Researcher: The target is a VOC family protein from Streptomyces: MYFTPSPDEVGRWWSDALGAELHREEAGESVYTWLDVDGVEFGFHMADEKRNPHGGSTVTYWSVDDVDAVRQRLLDAGCTHHRGPLQVVPGRKICQVIDPFGIVIGLDGP

The starting design is a 66-residue minibinder: MKPVEYEAQSEGLTPSEYFRKVYNQLSERGRRTLRRRLREFLRDNDPDDDDMKMFLDYMLAQLRNQ

In silico complex, binder last:
Amino acid sequence: MYFTPSPDEVGRWWSDALGAELHREEAGESVYTWLDVDGVEFGFHMADEKRNPHGGSTVTYWSVDDVDAVRQRLLDAGCTHHRGPLQVVPGRKICQVIDPFGIVIGLDGP
Amino acid sequence: MKPVEYEAQSEGLTPSEYFRKVYNQLSERGRRTLRRRLREFLRDNDPDDDDMKMFLDYMLAQLRNQ
């Protein structure tokens, strides 16, 4: 789960970028949007509505079957390079890209 | 696709300082694994400071519960 001042805008961007259905839940002034990506929730919560249980400096890595291919897909969709790719052990690498809203996305895999 | 989260703890540290910080958090088994992986990483890559810190972030996440 990612925290953002604009979960509707961020969620819509990712929905368009990934071709995935955007889901939304509202409770009072709290808004949460999410996508289902291969059975995993990829979601955005309003940043100013309650404490963020993960703090501000964590990076979520996604285990993928082809790091180079997914990285390029995200760059083509409008993300920018941040770090890597870096071979952390033989046959496995990690990298990071940043979406247009400043959210860091990690990829981990072959 | 499975998420793995870990905190960036290297801010303001040199790679050597961050290595020591990570190493001190690990069990003896974790320390032996880290030493081996570091030798392999340096053999197989030409890392700069950011690469080294990213490697150490990864190793801490993998080893801190061992």

Where do they meet?

Modeller: The binder's strand pairs with the target's backbone around Val59 and Tyr61, while its second and third helices cover target Leu86, Val88, Val89 and Ile94. All structures and outcomes here are computed, and none comes from an assay.

Researcher: How does V4I, in the binder's strand, change binding?

Modeller: It leaves predicted binding as is. Isoleucine keeps valine's backbone hydrogen bond to target Tyr61, although binder Glu5 loses its bond to target Thr60. We keep the parent sequence, meaning the best so far.

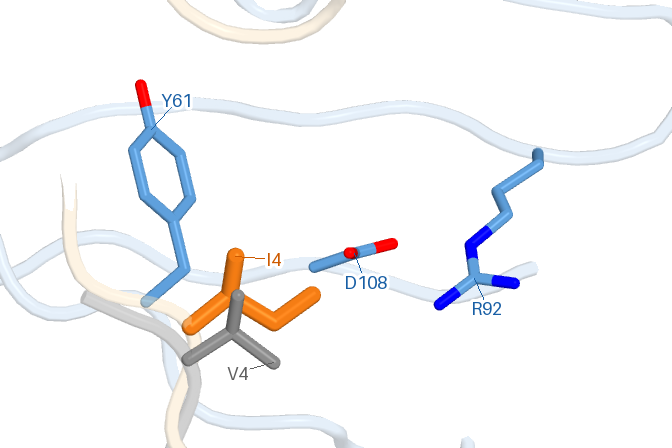
V4I beside target Tyr61, Arg92 and Asp108, with the old side chain gray, the new one orange and target residues blue. Only one of the repeated predictions is pictured each time, with dashes for its possible hydrogen bonds; the discussion ignores those that don't recur across predictions.

Researcher: What is the expected affinity change for D57E, in the third helix?

Modeller: A decrease, and the candidate has no reliable placement. Binder Asp57 has no lasting target contact in the parent sequence, so the contacts leave this unexplained.

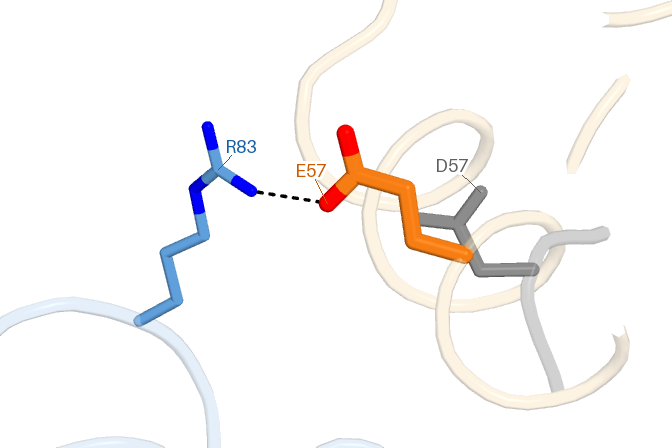
D57E with target Arg83.

Researcher: Does E7I weaken or strengthen the association?

Modeller: Neither, by prediction. Both side chains at this strand position only graze target Ser57 and Thr58, so the charge seems dispensable. Binder Glu5 again loses its hydrogen bond to target Thr60.

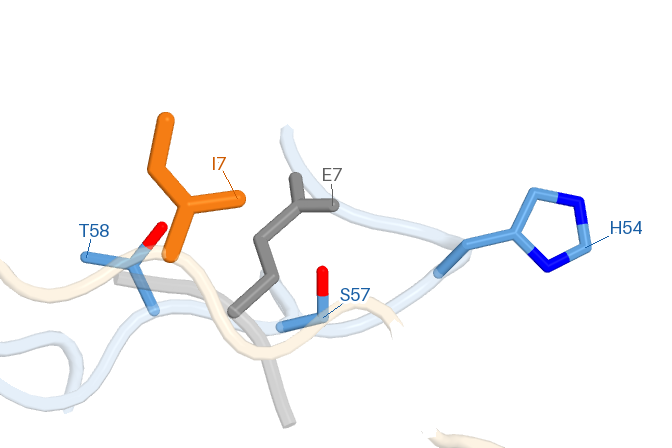
E7I near target His54, Ser57 and Thr58.

Researcher: What does K2L+D51Q do to binding?

Modeller: Predicted binding holds steady, though the binder shifts. Its Leu2 lacks lysine's backbone bond to target Ser63, and its strand loses contacts with target Thr60 and Tyr61. In the third helix, Gln51 rests on target Leu86 as aspartate does, and binder Met54 gains target Gly84.

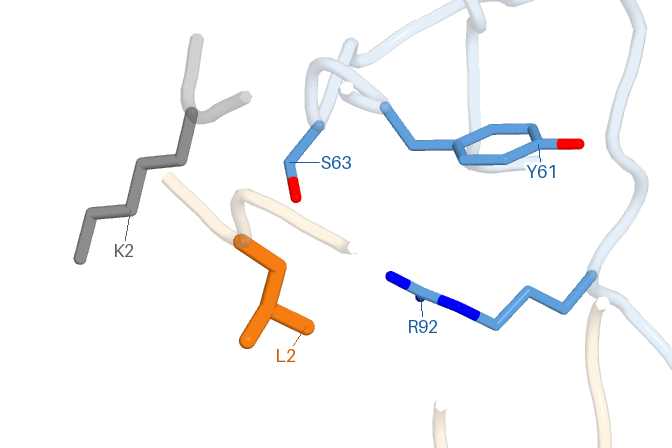
K2L near target Tyr61, Ser63 and Arg92, with the old binder laid onto the new pose.

Researcher: What affinity change is expected for V4T?

Modeller: None to speak of. Threonine keeps the backbone bond to target Tyr61. Like valine and isoleucine, it is beta-branched and suits a strand, which may explain the tolerance.

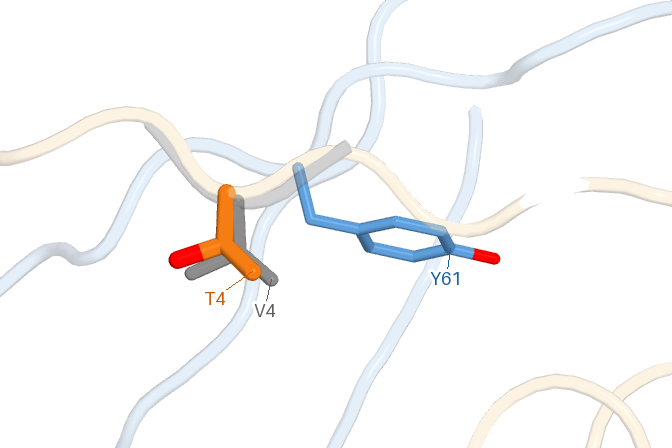
V4T beside target Tyr61.

Researcher: Does A8Q, just past the strand, weaken or strengthen the association?

Modeller: It strengthens it in the prediction. Alanine offers only a backbone bond to target Ser57. Glutamine keeps that, lies against target Val59 and hydrogen bonds to target Arg83 and Gln96, so its reach and amide probably help. Binder Asp57 also gains a salt bridge to target Arg83, and binder Met54 and Tyr58 add packing, though the Glu5 bond to target Thr60 goes. This becomes the parent sequence.

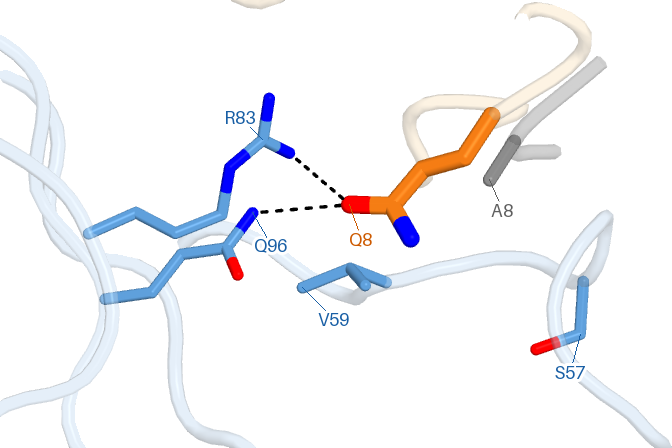
A8Q among target Ser57, Val59, Arg83 and Gln96.

Researcher: How does E5K affect binding?

Modeller: Modelled binding stays much the same. Glutamate lies against target Thr58 and Thr60, lysine against Thr60 alone. These neighbours are uncharged, which may be why reversing the charge matters little.

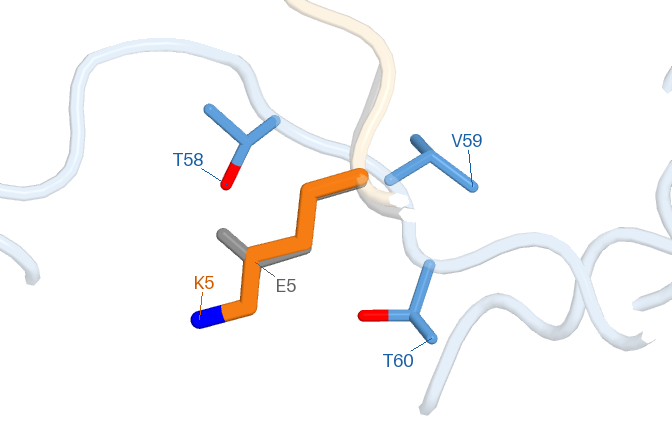
E5K beside target Thr58, Val59 and Thr60.

Researcher: What is the expected affinity change for R37G+D57N?

Modeller: A large decrease, with no trustworthy pose. In the parent sequence, Arg37 of the second helix leans on target Val89, and Asp57 pairs with target Arg83. Glycine removes a side chain and can loosen a helix, while asparagine removes the charge. Either could be responsible.

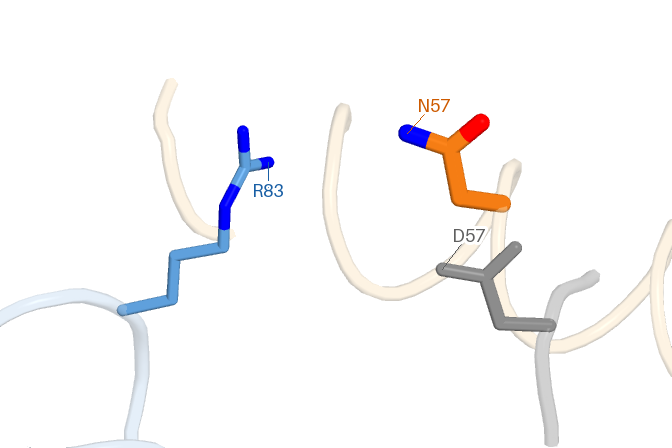
D57N with target Arg83.

Researcher: Does E11Q weaken or strengthen the association?

Modeller: It is predicted to do neither. This loop glutamate only brushes target Gly55, and glutamine makes no lasting contact, so little seems at stake.

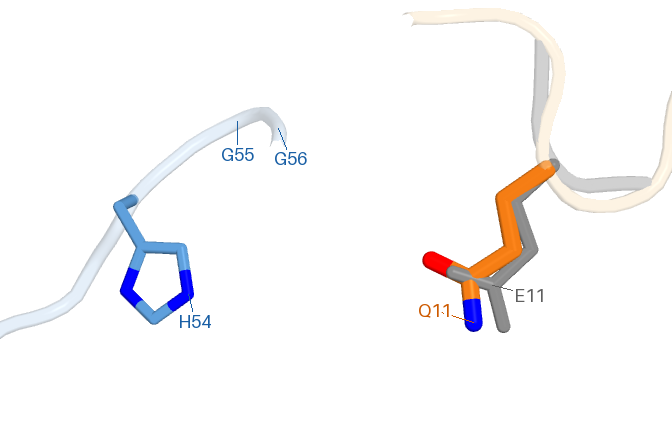
E11Q near target His54, Gly55 and Gly56.

Researcher: How does Y58W, in the third helix, change binding?

Modeller: It leaves computed binding as is. Tyrosine covers target Val88, Arg92 and Ile94. The larger tryptophan keeps those, reaches target Val89 and hydrogen bonds to target Asp108. Either ring appears adequate, and we retain tyrosine.

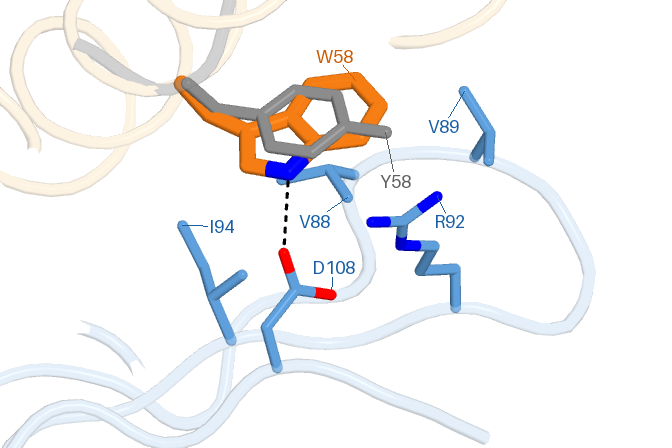
Y58W among target Val88, Val89, Arg92, Ile94 and Asp108.

Researcher: What affinity change is expected for E7P?

Modeller: An increase, so it joins the parent sequence. Proline, like glutamate, hardly meets target Ser57 and Thr58, but binder Gln8 gains contact with target Thr58 while losing its bond to Gln96. Since isoleucine made no difference earlier, proline may act by restraining the backbone.

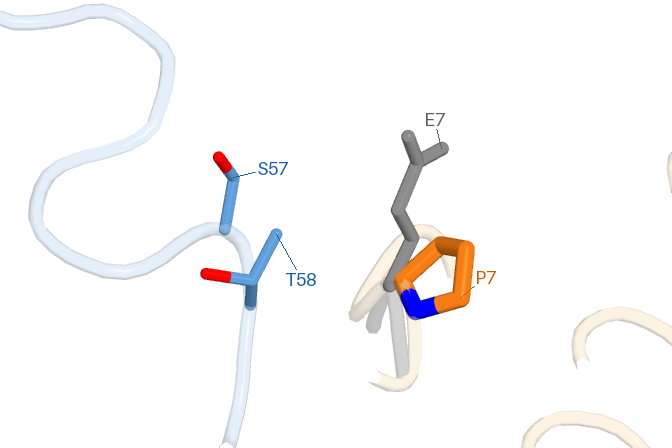
E7P beside target Ser57 and Thr58.

Researcher: On this parent sequence, does D57E weaken or strengthen the association?

Modeller: It greatly weakens the predicted association, leaving the placement uncertain. Binder Asp57 now forms a salt bridge with target Arg83. Glutamate keeps the charge but is longer, so geometry may matter. It also scored poorly before that bridge appeared, so the bridge is unlikely to be the whole explanation.

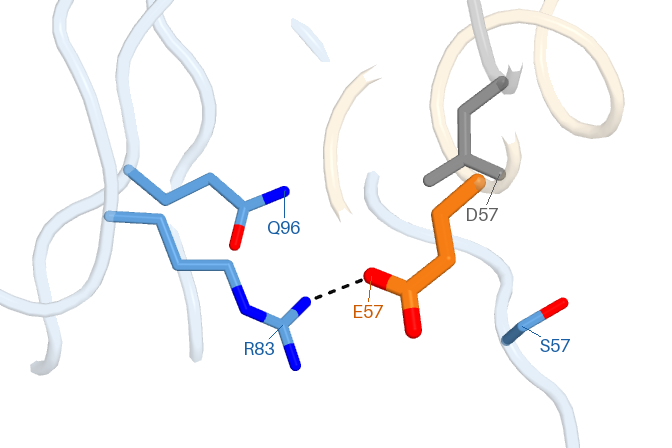
D57E near target Ser57, Arg83 and Gln96.

Researcher: What does K2N+P3Q+E5W do to binding?

Modeller: It sharply erodes predicted binding. Yet binder Asn2 gains a backbone bond to target Ser63. Gln3 keeps proline's contact with target Trp62 and adds Val40, Glu41 and Thr60, while binder Trp5 trades target Thr58 for Thr60. These contacts don't account for the loss, and no single mutation can be blamed.

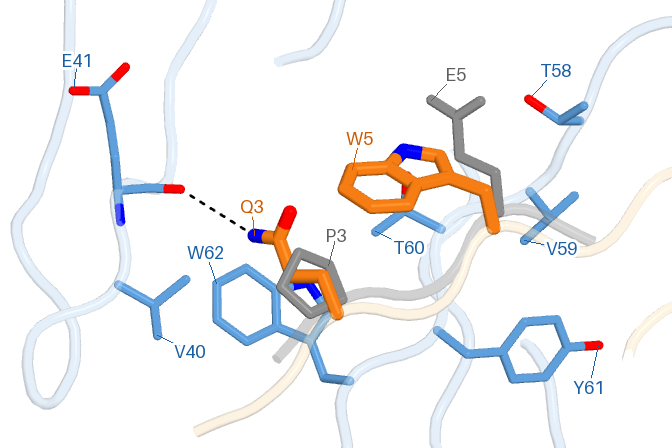
P3Q and E5W near target Val40, Glu41, Thr58, Thr60 and Trp62.

Researcher: What is the expected affinity change for F41M, in the second helix?

Modeller: A large decrease. Methionine still touches target Leu86, but binder Asp50 loses its salt bridge to target Arg83, and binder Asp51 moves from target Leu86 to the Gly84 backbone. The rigid ring may hold this region in a way flexible methionine cannot.

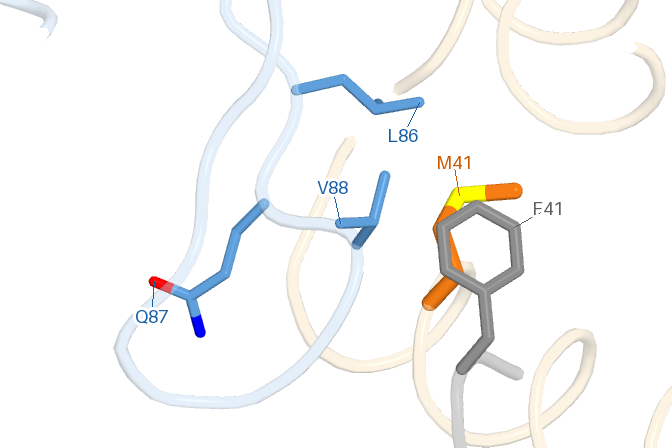
F41M beside target Leu86, Gln87 and Val88.

Researcher: Does F19Y weaken or strengthen the association?

Modeller: Neither, as modelled. This first-helix position has no steady target contact with either ring, so the added hydroxyl finds no partner there.

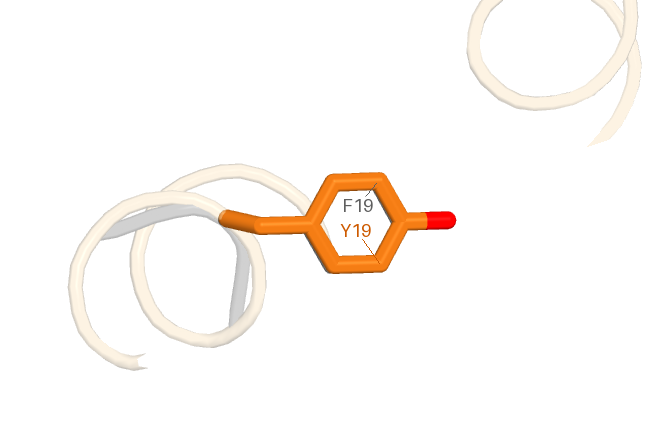
F19Y, with no target residue close enough to draw.

Researcher: How does V4I+Q62H change binding?

Modeller: It boosts predicted binding, and both mutations enter the parent sequence. Binder Ile4 keeps the backbone bond to target Tyr61 and now touches target Asp108. In the third helix, Gln62 only skims target Arg92, whereas histidine hydrogen bonds to that same aspartate. Binder Phe41 also gains target Val88. V4I alone was neutral on an earlier parent sequence, which hints at histidine or the combination without settling it.

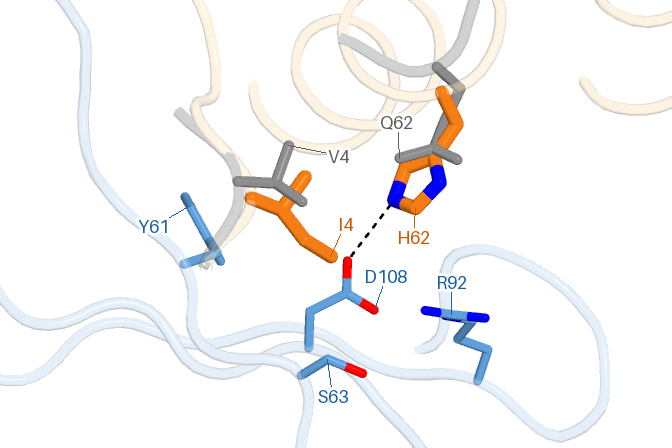
V4I and Q62H near target Tyr61, Ser63, Arg92 and Asp108.

Researcher: What affinity change is expected for Y6E+D50K+D57R?

Modeller: A steep decrease, and no dependable pose. Binder Tyr6 lies against target Tyr61 and Ile94 and hydrogen bonds to target Asp108, which glutamate could repel. Binder Asp50 and Asp57 both pair with target Arg83, which positive replacements could also repel. These effects can't be separated.

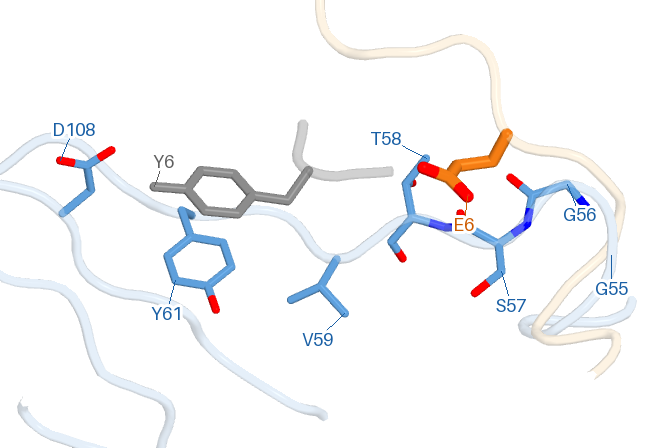
Y6E near target Val59, Tyr61 and Asp108, with the candidate laid onto the earlier pose.

Researcher: Does M1Q+E5D+Y6V weaken or strengthen the association?

Modeller: It strengthens the modelled association, and all three carry forward. Binder Gln1 gives up methionine's packing with target Val37, Trp62 and Val64. Asp5 keeps the hydrogen bond to target Thr60 but only rests against Thr58, to which glutamate also bonds. Val6 keeps the backbone bond to target Val59 and contact with Tyr61, dropping Ile94 and Asp108.

Elsewhere, binder Pro3, Gln8 and Glu40 gain contacts with target Thr60, Arg83 and Pro90, respectively, while binder Lys2, Ile4 and Phe41 lose some. Valine's preference for strands may help, but no mutation can take the credit alone.

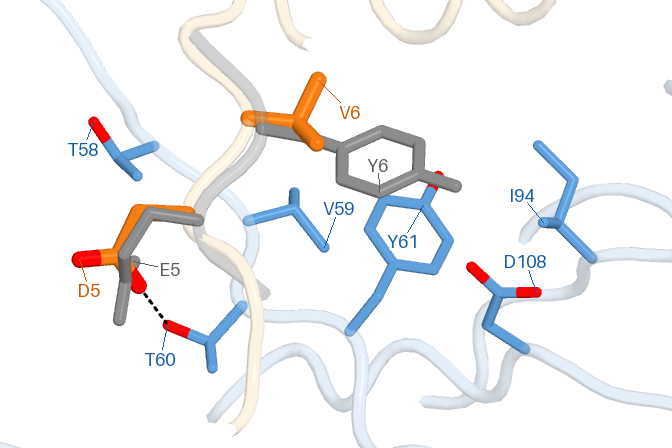
Y6V and E5D near target Thr58, Val59, Thr60, Tyr61, Ile94 and Asp108.

Researcher: What does P7Y+F41Y+M54Q do to binding?

Modeller: It severely erodes predicted binding, and the binder cannot be placed with confidence. Tyr7 removes proline's restraint beside target Ser57 and Thr58, and Tyr41 adds a hydroxyl near target Leu86. Binder Met54 nestles among target Arg83, Gly84, Leu86, Ile94, Cys95 and Gln96, where polar glutamine may be costly to bury. Any of these could contribute.

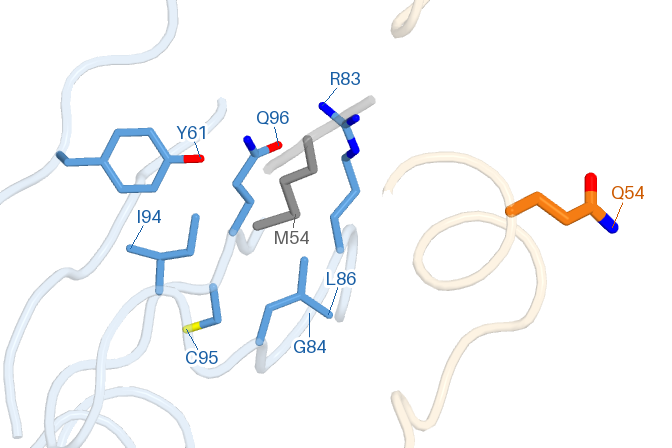
M54Q among target Arg83, Leu86, Ile94 and Gln96, with the candidate laid onto the earlier pose.

Researcher: Which design is best overall?

Modeller: The one carrying M1Q+V4I+E5D+Y6V+E7P+A8Q+Q62H, with a confidently modelled interface and far better predicted binding than the start: QKPIDVPQQSEGLTPSEYFRKVYNQLSERGRRTLRRRLREFLRDNDPDDDDMKMFLDYMLAHLRNQ

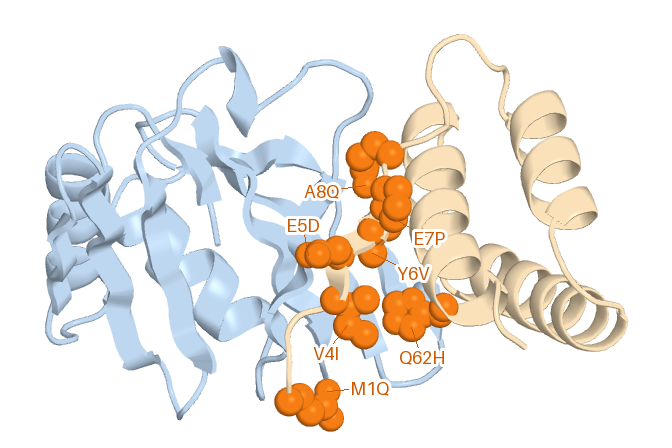
The final complex, with the target pale blue, the binder pale orange and the changed side chains as orange spheres.

Researcher: What does this target want from a binder?

Modeller: The predictions favor a strand paired with target Ser57, Val59 and Tyr61. On the binder, beta-branched residues suit positions 4 and 6, with a hydrogen-bonding partner for target Thr60 at 5, proline at 7, and glutamine at 8 reaching target Arg83.

They also favor hydrophobic cover for target Leu86, Val88 and Ile94, supplied by binder Phe41, Met54, Phe55 and an aromatic at 58. Around that patch, binder Asp44 and Asn45 hydrogen bond to target Gln87, Asp50 pairs with target Arg83, and Tyr58 bonds to target Arg92 and Asp108. Binder Asp57 and His62 are worth keeping, though neither has a steady contact in the final model.

Avoid glutamate at binder position 57 and methionine at 41. Positive charges facing target Arg83, glycine at binder position 37 and a polar residue at 54 also look risky, though that evidence comes only from combined mutations.